Scientist: How does a nanobody hold on to a helical surface where greasy side chains lie among charged ones? That is the problem posed by this fungal N-terminal domain-containing protein from the Colletotrichum gloeosporioides species complex.

The target sequence is MAEALGVTASLIAILELSTKTIAYILAARNAAREKADLASEIRACQILISGIIGVVDSDHWTTTLEVLSQPGGPLAALEAIFIEILEKIDSRDGWRRGLRALKWPFDEKHIKNLLVKIGGHKESLCLALSGETRLVLSKLAH

The starting nanobody is QVQLVESGGGLVQAEGSLRLSCLVSGDISNVIYIGWYRQAPGKQREFVARILSSGRIDYADSVRGRFTISKDNSKKTLYLQMGSLQPEDTAVYYCRLFGLFSYWGQGTQVTVSS

Folding the sequences together gives this model.
């Protein structure tokens, strides 16, 4: 029970972080079409994380949540990626003057690498959520 | 409107220990992480350790196993326990709060003598 509450708080924090990350991406100037792709992949992760939060109170989810939450696991990796994006977009030049000039700092190669990494972790979340849904249905049938 | 005040720096012999403190005041809503950075003379400011709002703790490889970051929410204080100190740990240590805005303290000098 204490571990489930801690994991739920972590999931909510990552969800809030993803929301801030999308807001910065959309606000950054001089971004090309890649900002829409990046925002869309992060939104897909949001949907999956929200789905996991919706089922986390169930006793049968504890093993999967432990695997997802491990160091080097998909949740830790996504959190680090979102922080990396936020730190790179954050511009000191405009931050304290009341008019923020968030500039797009990523070249095409960097965006492609980010999309690949996020996509892989997105697939891990998707697989975990599908597997847990099947377990829930199996237990209810018995 | 966040203020960060570091303390606890000083001169210490190699293999010694120090504990740094960072007192946080002001509006701390929307925090993403709080942590420590350091800057040696002639070098770029580098990451040392941080506590994320999720509770996850990250360390730089150069300090993992020797330094411990912690916080006391009731005292609004971030700590860095530094053990097994070496001369290459000599730097000004800065507290950082990253969130809606990025805030830095004024720094505290740590000097490790051989």
């Amino acid at each position: 029970m204490a571990e489930a509450l801690g994991v739920t708080a972590s999931l909510i924090a990552i969800l809030e972080l993803s929301t801030k990350t999308i807001a910065y991406i959309l606000a950054a100037r001089n971004a090309a079409r890649e900002k829409a792709d990046l925002a869309s992949e992060i939104r897909a992760c949001q949907i999956l994380i929200s789905g996991i939060i919706g089922v986390v109170d169930s006793d049968h989810w504890t093993t999967t949540l432990e695997v997802l939450s491990q160091p080097g696991g998909p949740l830790a990796a996504l959190e680090a990626i979102f922080i990396e994006i936020l730190e790179k977009i954050d511009s000191r030049d405009g931050w304290r003057r009341g008019l923020r000039a968030l500039k797009w700092p990523f070249d095409e190669k960097h965006i492609k690498n980010l999309l690949v990494k996020i996509g892989g972790h997105k697939e891990s979340l998707c697989l975990a959520l599908s597997g847990e849904t099947r377990l829930v249905l199996s237990k209810l049938a018995h | 409107q966040v203020q960060l005040v570091e303390s606890g720096g000083g001169l210490v012999q190699a293999e010694g220990s120090l504990r740094l403190s960072c007192l946080v005041s002001g509006d701390i809503s929307n925090v993403i992480y709080i942590g420590w950075y350091r800057q040696a003379p002639g070098k770029q400011r580098e990451f040392v350790a941080r506590i994320l709002s999720s509770g996850r703790i990250d360390y730089a490889d150069s300090v993992r196993g020797r330094f411990t970051i912690s916080k006391d929410n009731s005292k609004k204080t971030l700590y860095l326990q530094m053990g097994s100190l070496q001369p290459e740990d000599t730097a000004v240590y800065y507290c950082r709060l990253f969130g809606l805005f990025s805030y830095w303290g004024q720094g505290t000098q740590v000097t490790v003598s051989s």

Colleague: It has to cover the hydrophobic patches while leaving the charges with partners or water. All the structures and effects here come from comparing computed models, and none is measured. Numbering runs sequentially along each chain, without an antibody scheme.

At the start, Ile32 in the binder's CDR1 lies against the target's Leu17, Lys20 and Ile83, while Tyr33 touches Ile83 and hydrogen-bonds to Glu87. In CDR2, Arg50 and Leu52 also meet Ile83, and Ser54 and Arg56 engage Glu79. In CDR3, Arg96 forms a salt bridge with Glu87, and Phe98 rests on Leu86 and Glu87.

Scientist: What does F101R do in CDR3?

Colleague: It is predicted to bind better, so it is carried forward. The binder's Phe101 only grazes the target's Arg100, and Arg101 just brushes that residue and Tyr24. Nearby, the binder's Phe98 gains contact with Asp90. A largely exposed position may suit a charged side chain better than a ring, though these faint contacts explain little.

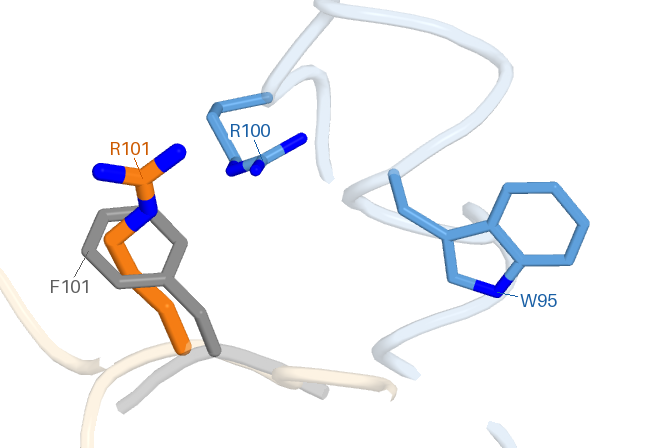
F101R is shown near the target's Trp95 and Arg100, with the old side chain gray, the new one orange and target residues blue. Each close-up shows one of several predicted models, with close polar atoms joined by dashes; the text follows the consensus of the predictions, so the two can differ.

Scientist: And S53V/D58E, both in CDR2?

Colleague: Predicted affinity increases, making this the best design so far. Val53 settles against the target's Ala13, which serine hardly reached, and Glu58 comes just within reach of Ala80, where aspartate had no lasting partner. The binder's Ser54 gains a backbone hydrogen bond to Glu79, while Arg50 leaves Ile83. Valine against alanine is a plausible hydrophobic gain, but the two changes share the credit.

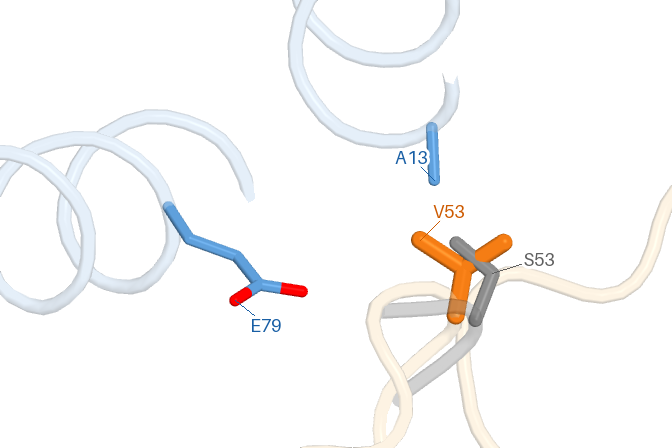
S53V is shown with the target's Ala13 and Glu79.

Scientist: What about V53S/F98L?

Colleague: That variant is predicted to bind far worse. Previously the binder's Val53 covered Ala13, and Phe98 spanned the target's Leu86, Glu87 and Asp90. With both side chains smaller, the model cannot place the nanobody reliably. This pair alone doesn't say which loss matters more.

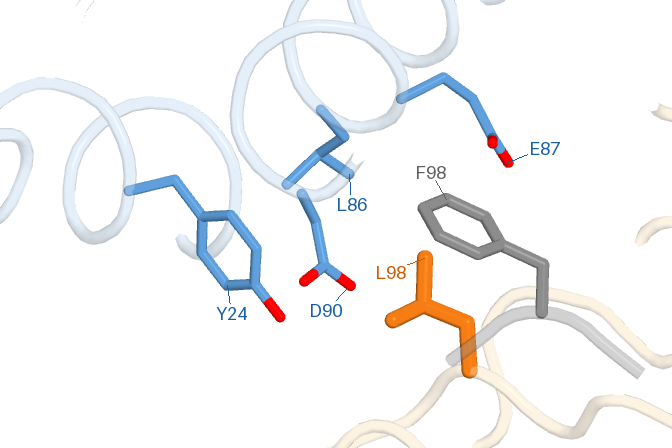
F98L is shown with the target's Tyr24, Leu86, Glu87 and Asp90.

Scientist: How does N30G fare in CDR1?

Colleague: It is expected to reduce affinity. The binder's residue 30 hydrogen-bonds to the target's Lys20 through its backbone, and glycine keeps that bond, so the contacts don't account for the drop. Extra loop flexibility is one possible cost.

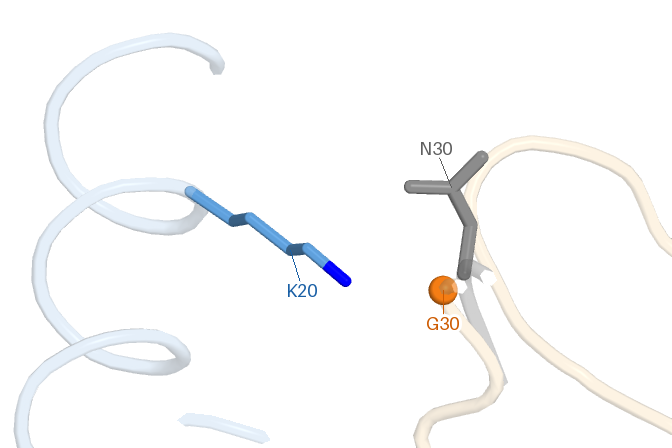
N30G is shown beside the target's Lys20.

Scientist: What happens with L52F in CDR2?

Colleague: Predicted affinity decreases sharply. The binder's Leu52 fits against the target's Glu79 and Ile83, whereas the phenylalanine variant has no trustworthy bound arrangement. I infer that a rigid ring is too bulky for this space.

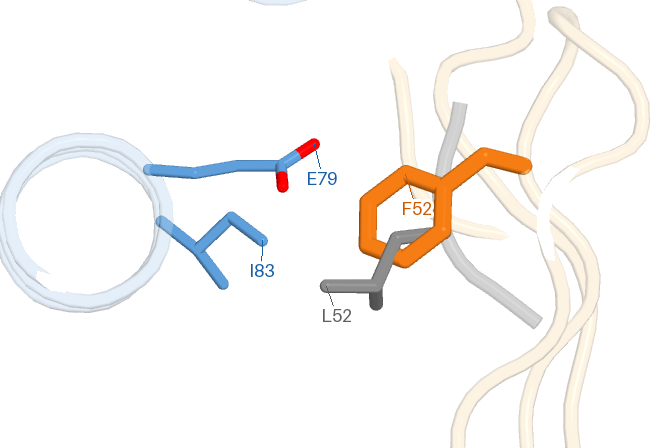
L52F is shown with the target's Glu79 and Ile83.

Scientist: And F98E in CDR3?

Colleague: It is computed to be highly unfavorable. The binder's ring lay over Leu86, Glu87 and Asp90, and with glutamate the docking becomes uncertain. The change removes a broad nonpolar surface and would put a negative charge beside two target acids. Either could contribute.

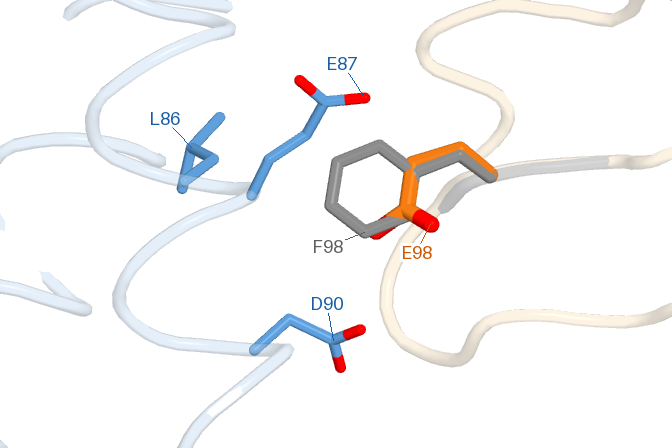
F98E is laid onto the earlier design's pose, with the target's Leu86, Glu87 and Asp90.

Scientist: What does L52I do?

Colleague: It is predicted to weaken binding. Isoleucine still meets the target's Glu79 and Ile83, but the binder's Val53 loses Ala13, and Ser54 loses its backbone bond to Glu79. Isoleucine branches closer to the backbone than leucine does, which may nudge the neighboring residues out of position.

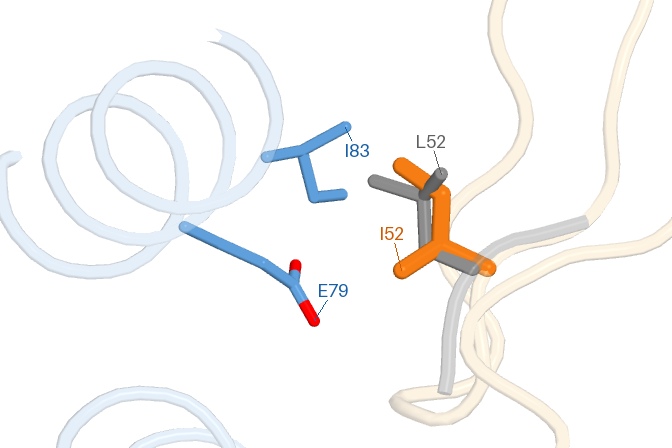
L52I is shown with the target's Glu79 and Ile83.

Scientist: How about F98N?

Colleague: This variant is expected to reduce affinity greatly. The binder's contacts with Leu86, Glu87 and Asp90 give way to an unreliable model of the complex. Asparagine is neutral, so charge repulsion cannot be the whole explanation at this position.

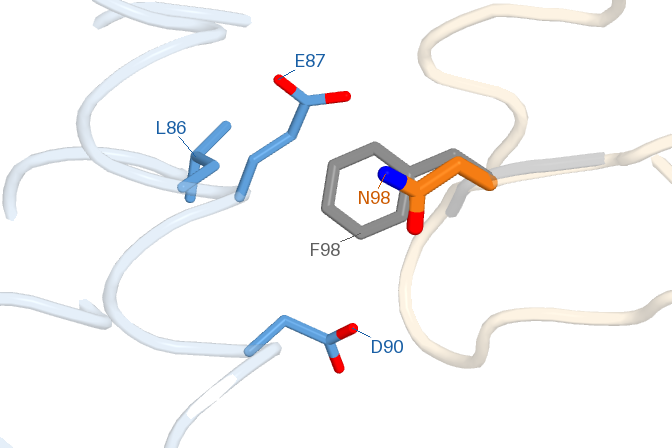
F98N is laid onto the earlier design's pose, with the target's Leu86, Glu87 and Asp90.

Scientist: And F98L by itself?

Colleague: It is predicted to bind far worse, and again no dependable pose emerges. This change is therefore enough to account for the V53S/F98L result. Leucine is hydrophobic too, which suggests that the target's Leu86, Glu87 and Asp90 need the size or flat face of the ring.

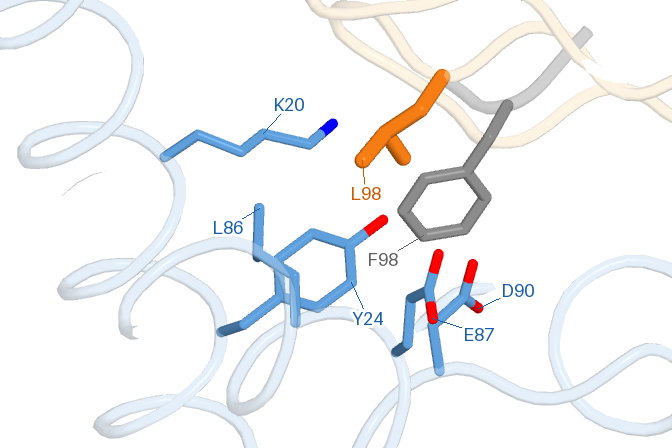
F98L is shown with the target's Lys20, Tyr24, Leu86, Glu87 and Asp90.

Scientist: What comes of G99D, also in CDR3?

Colleague: It is expected to enhance affinity and becomes the best design so far. The binder's Gly99 skimmed Tyr24, and Asp99 has no persistent target partner. Its neighbor Leu100, however, now lies against the target's Tyr24 and Leu86, while Ile32 loses Lys20 and Phe98 loses Asp90. Replacing a flexible glycine may favor a loop shape that presents the leucine to the target.

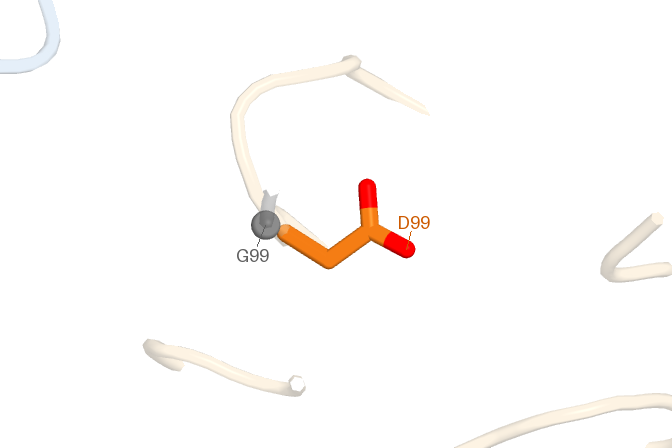
G99D is shown with no target residue close enough to draw.

Scientist: What about N30G/R56N, across CDR1 and CDR2?

Colleague: Predicted affinity is essentially unchanged, and the pair is not kept. The binder's residue 30 only grazes Lys20 either way. Arg56 had a salt bridge to Glu79, a hydrogen bond to the Ser69 backbone and contact with Ala76. Asn56 keeps Ala76 and hydrogen-bonds to Glu79. A neutral donor may serve this acid adequately, although the two changes could mask each other.

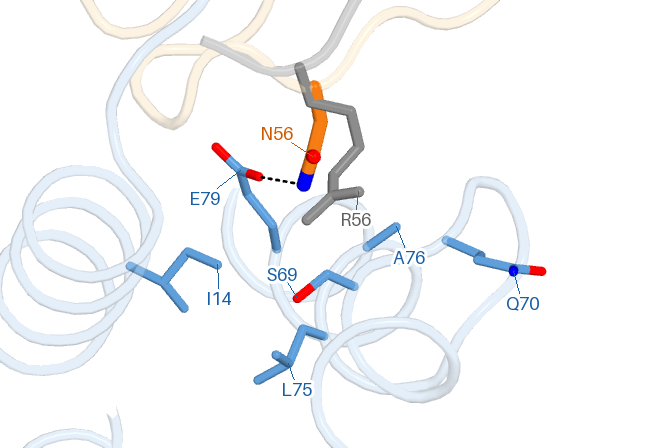
R56N is shown with the target's Ile14, Ser69, Gln70, Leu75, Ala76 and Glu79.

Scientist: And E58M in CDR2?

Colleague: That is computed to be unfavorable. The binder's Glu58 lightly touched Ala80, and methionine finds no regular partner. Elsewhere, Asn30 gains a backbone bond to the target's Lys20 and Arg50 a salt bridge to Glu87, so the contacts don't explain the decline. Perhaps methionine simply leaves nonpolar surface exposed.

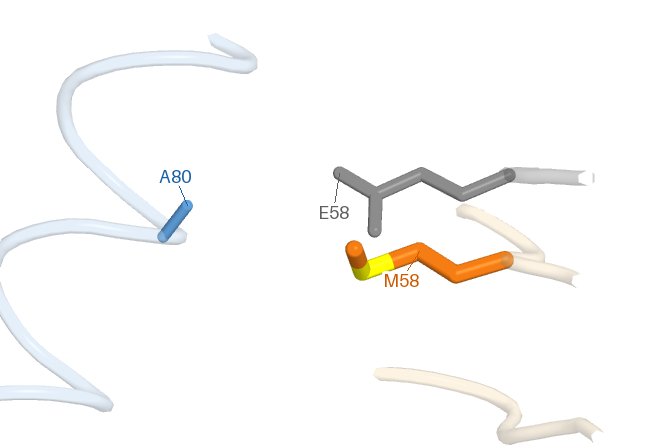
E58M is shown near the target's Ala80.

Scientist: How does N30V/L52N compare?

Colleague: It is predicted to bind about as well, so the best design so far stands. The binder's Val30 loses the faint Lys20 contact, while Asn52 meets Glu79 and Ile83 as leucine did. Arg50 regains Ile83, and Asp99 pairs with the target's Lys20. Asparagine resembles leucine in outline, so shape may count for more than greasiness at 52, though the other shifts could be compensating.

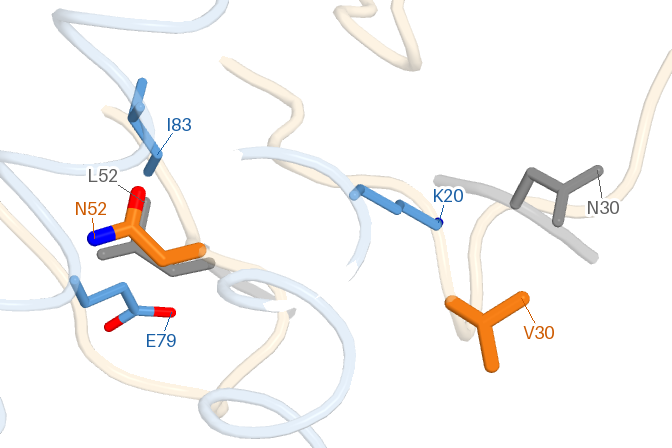
L52N and N30V are shown with the target's Lys20, Glu79 and Ile83.

Scientist: What does Y33F/R101P do, in CDR1 and CDR3?

Colleague: The pair is predicted to strengthen binding, and both changes are carried forward. The binder's Phe33 stays against Ile83 and Glu87 but gives up tyrosine's hydrogen bond, and Arg50 now forms a salt bridge with Glu87. Pro101 rests on the target's Gly94, where arginine had no stable contact. The binder's Asp99 also pairs with Lys20, and Leu100 reaches Asp90. Proline may stiffen the loop while Arg50 replaces the hydroxyl as the acid's partner, but neither change is isolated.

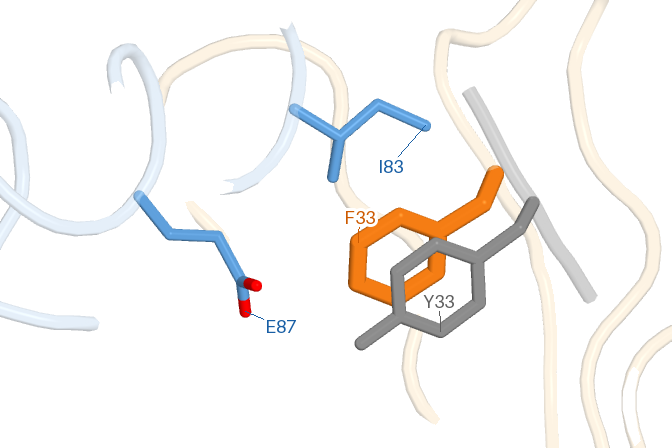
Y33F is shown with the target's Ile83 and Glu87.

Scientist: And R56I?

Colleague: Predicted affinity decreases. The binder's Arg56 lay along Leu75 and Ala76, bonded to the Ser69 backbone and paired with Glu79. Isoleucine retains only Ala76. Since asparagine was tolerated alongside N30G, the missing ingredient is probably a hydrogen-bond donor for Glu79, whether charged or not.

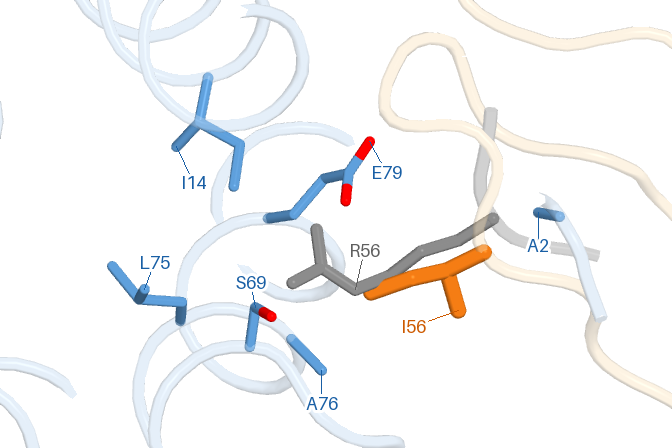
R56I is shown with the target's Ala2, Ile14, Ser69, Leu75, Ala76 and Glu79.

Scientist: What about R96Q/F98I in CDR3?

Colleague: It is predicted to weaken binding severely. The binder gives up both Arg96, which paired with Glu87, and the ring over Leu86, Glu87 and Asp90, and its placement becomes doubtful. The other replacements of Phe98 suggest that losing the ring could suffice, so the value of Arg96 stays unresolved.

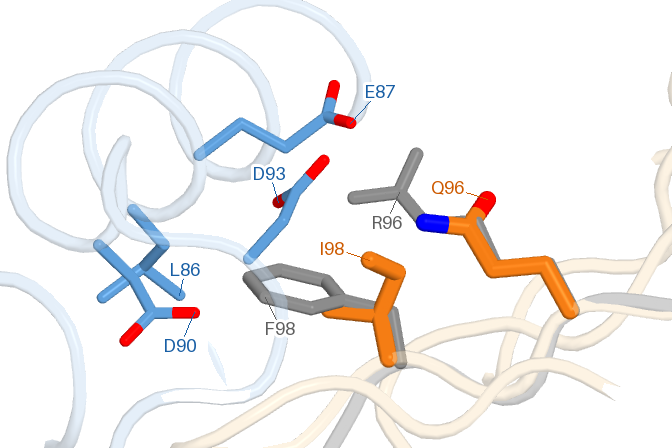
F98I and R96Q are laid onto the earlier design's pose, with the target's Leu86, Glu87, Asp90 and Asp93.

Scientist: How does S102I fare in that loop?

Colleague: It is predicted to bind much worse. The binder's Ser102 only brushed the target's Asp90, whereas isoleucine presses against it, and Leu100 loses Lys20. A bulky nonpolar group may shield the acid from water without offering a hydrogen bond, or it may displace the loop.

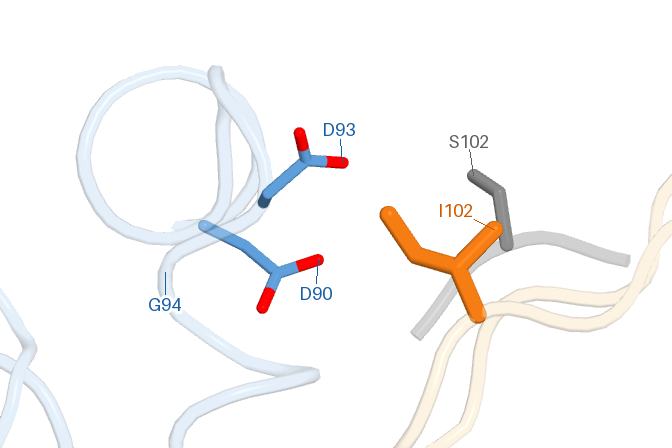
S102I is shown with the target's Asp90, Asp93 and Gly94.

Scientist: And L100E/S102M?

Colleague: Predicted affinity decreases steeply. The binder's Leu100 touched Lys20, Tyr24, Leu86 and Asp90, and glutamate keeps only Tyr24. Met102 skims Glu87, Asp90, Ser91 and Trp95. The interface also rearranges: the binder's Ser54 loses Ser10 and Ile14, and Phe98 trades Glu87 for Tyr24, while new hydrogen bonds join Tyr37 to Glu87 and Arg56 to Ser10. A charge in leucine's place and extra bulk at 102 are both plausible causes.

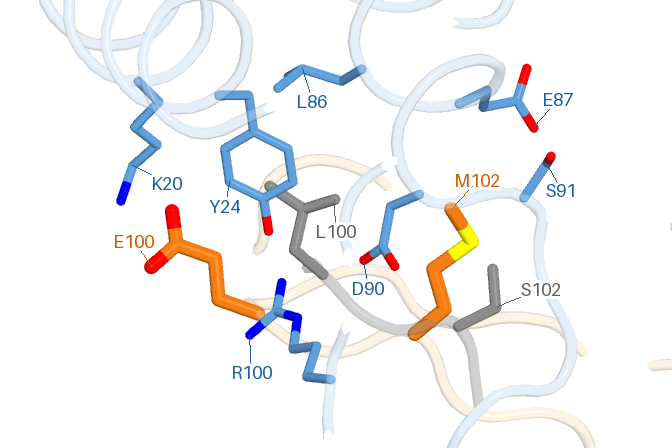
L100E and S102M are shown with the target's Lys20, Tyr24, Leu86, Glu87, Asp90, Ser91 and Arg100.

Scientist: Which design comes out best overall?

Colleague: The one carrying Y33F/S53V/D58E/G99D/F101P. It is predicted to bind far better than the start, with a confidently modelled interface.

Its sequence is QVQLVESGGGLVQAEGSLRLSCLVSGDISNVIFIGWYRQAPGKQREFVARILVSGRIEYADSVRGRFTISKDNSKKTLYLQMGSLQPEDTAVYYCRLFDLPSYWGQGTQVTVSS

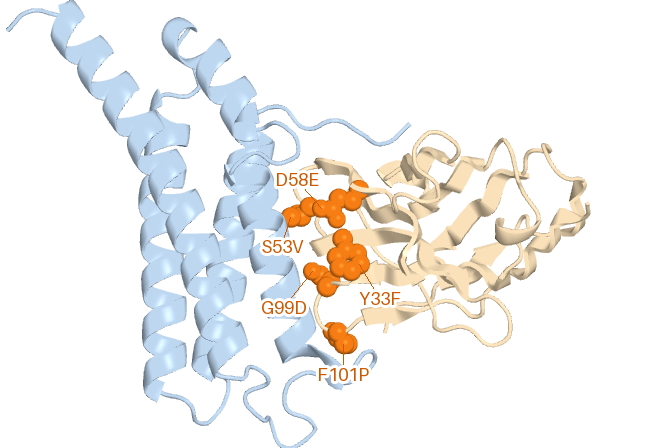
The final complex is shown with the target pale blue, the binder pale orange and the side chains that differ from the start as orange spheres.

Scientist: So what does this target want from a binder?

Colleague: The predictions favor well-fitted nonpolar side chains with polar partners around them. Binder position 98 needs its phenylalanine over the target's Leu86, Glu87 and Asp90, since every replacement tried undermines the pose. Leu100 extends that patch to Tyr24. Ile32, Phe33 and a leucine-shaped residue at 52 gather around the target's Ile83, and Val53 covers Ala13 and Leu17.

For the target's charges, the favored design offers Ser54 and Arg56 to Glu79, Arg50 and Arg96 to Glu87, and Asp99 to Lys20. In CDR3, the models prefer aspartate to glycine at 99, accommodate proline at 101 and favor keeping the small serine at 102. They argue against a ring or a branch near the backbone at 52, nonpolar replacements at 56 or 58, bulk at 102 and probably an acid at 100. Glycine at 30 offers no predicted gain.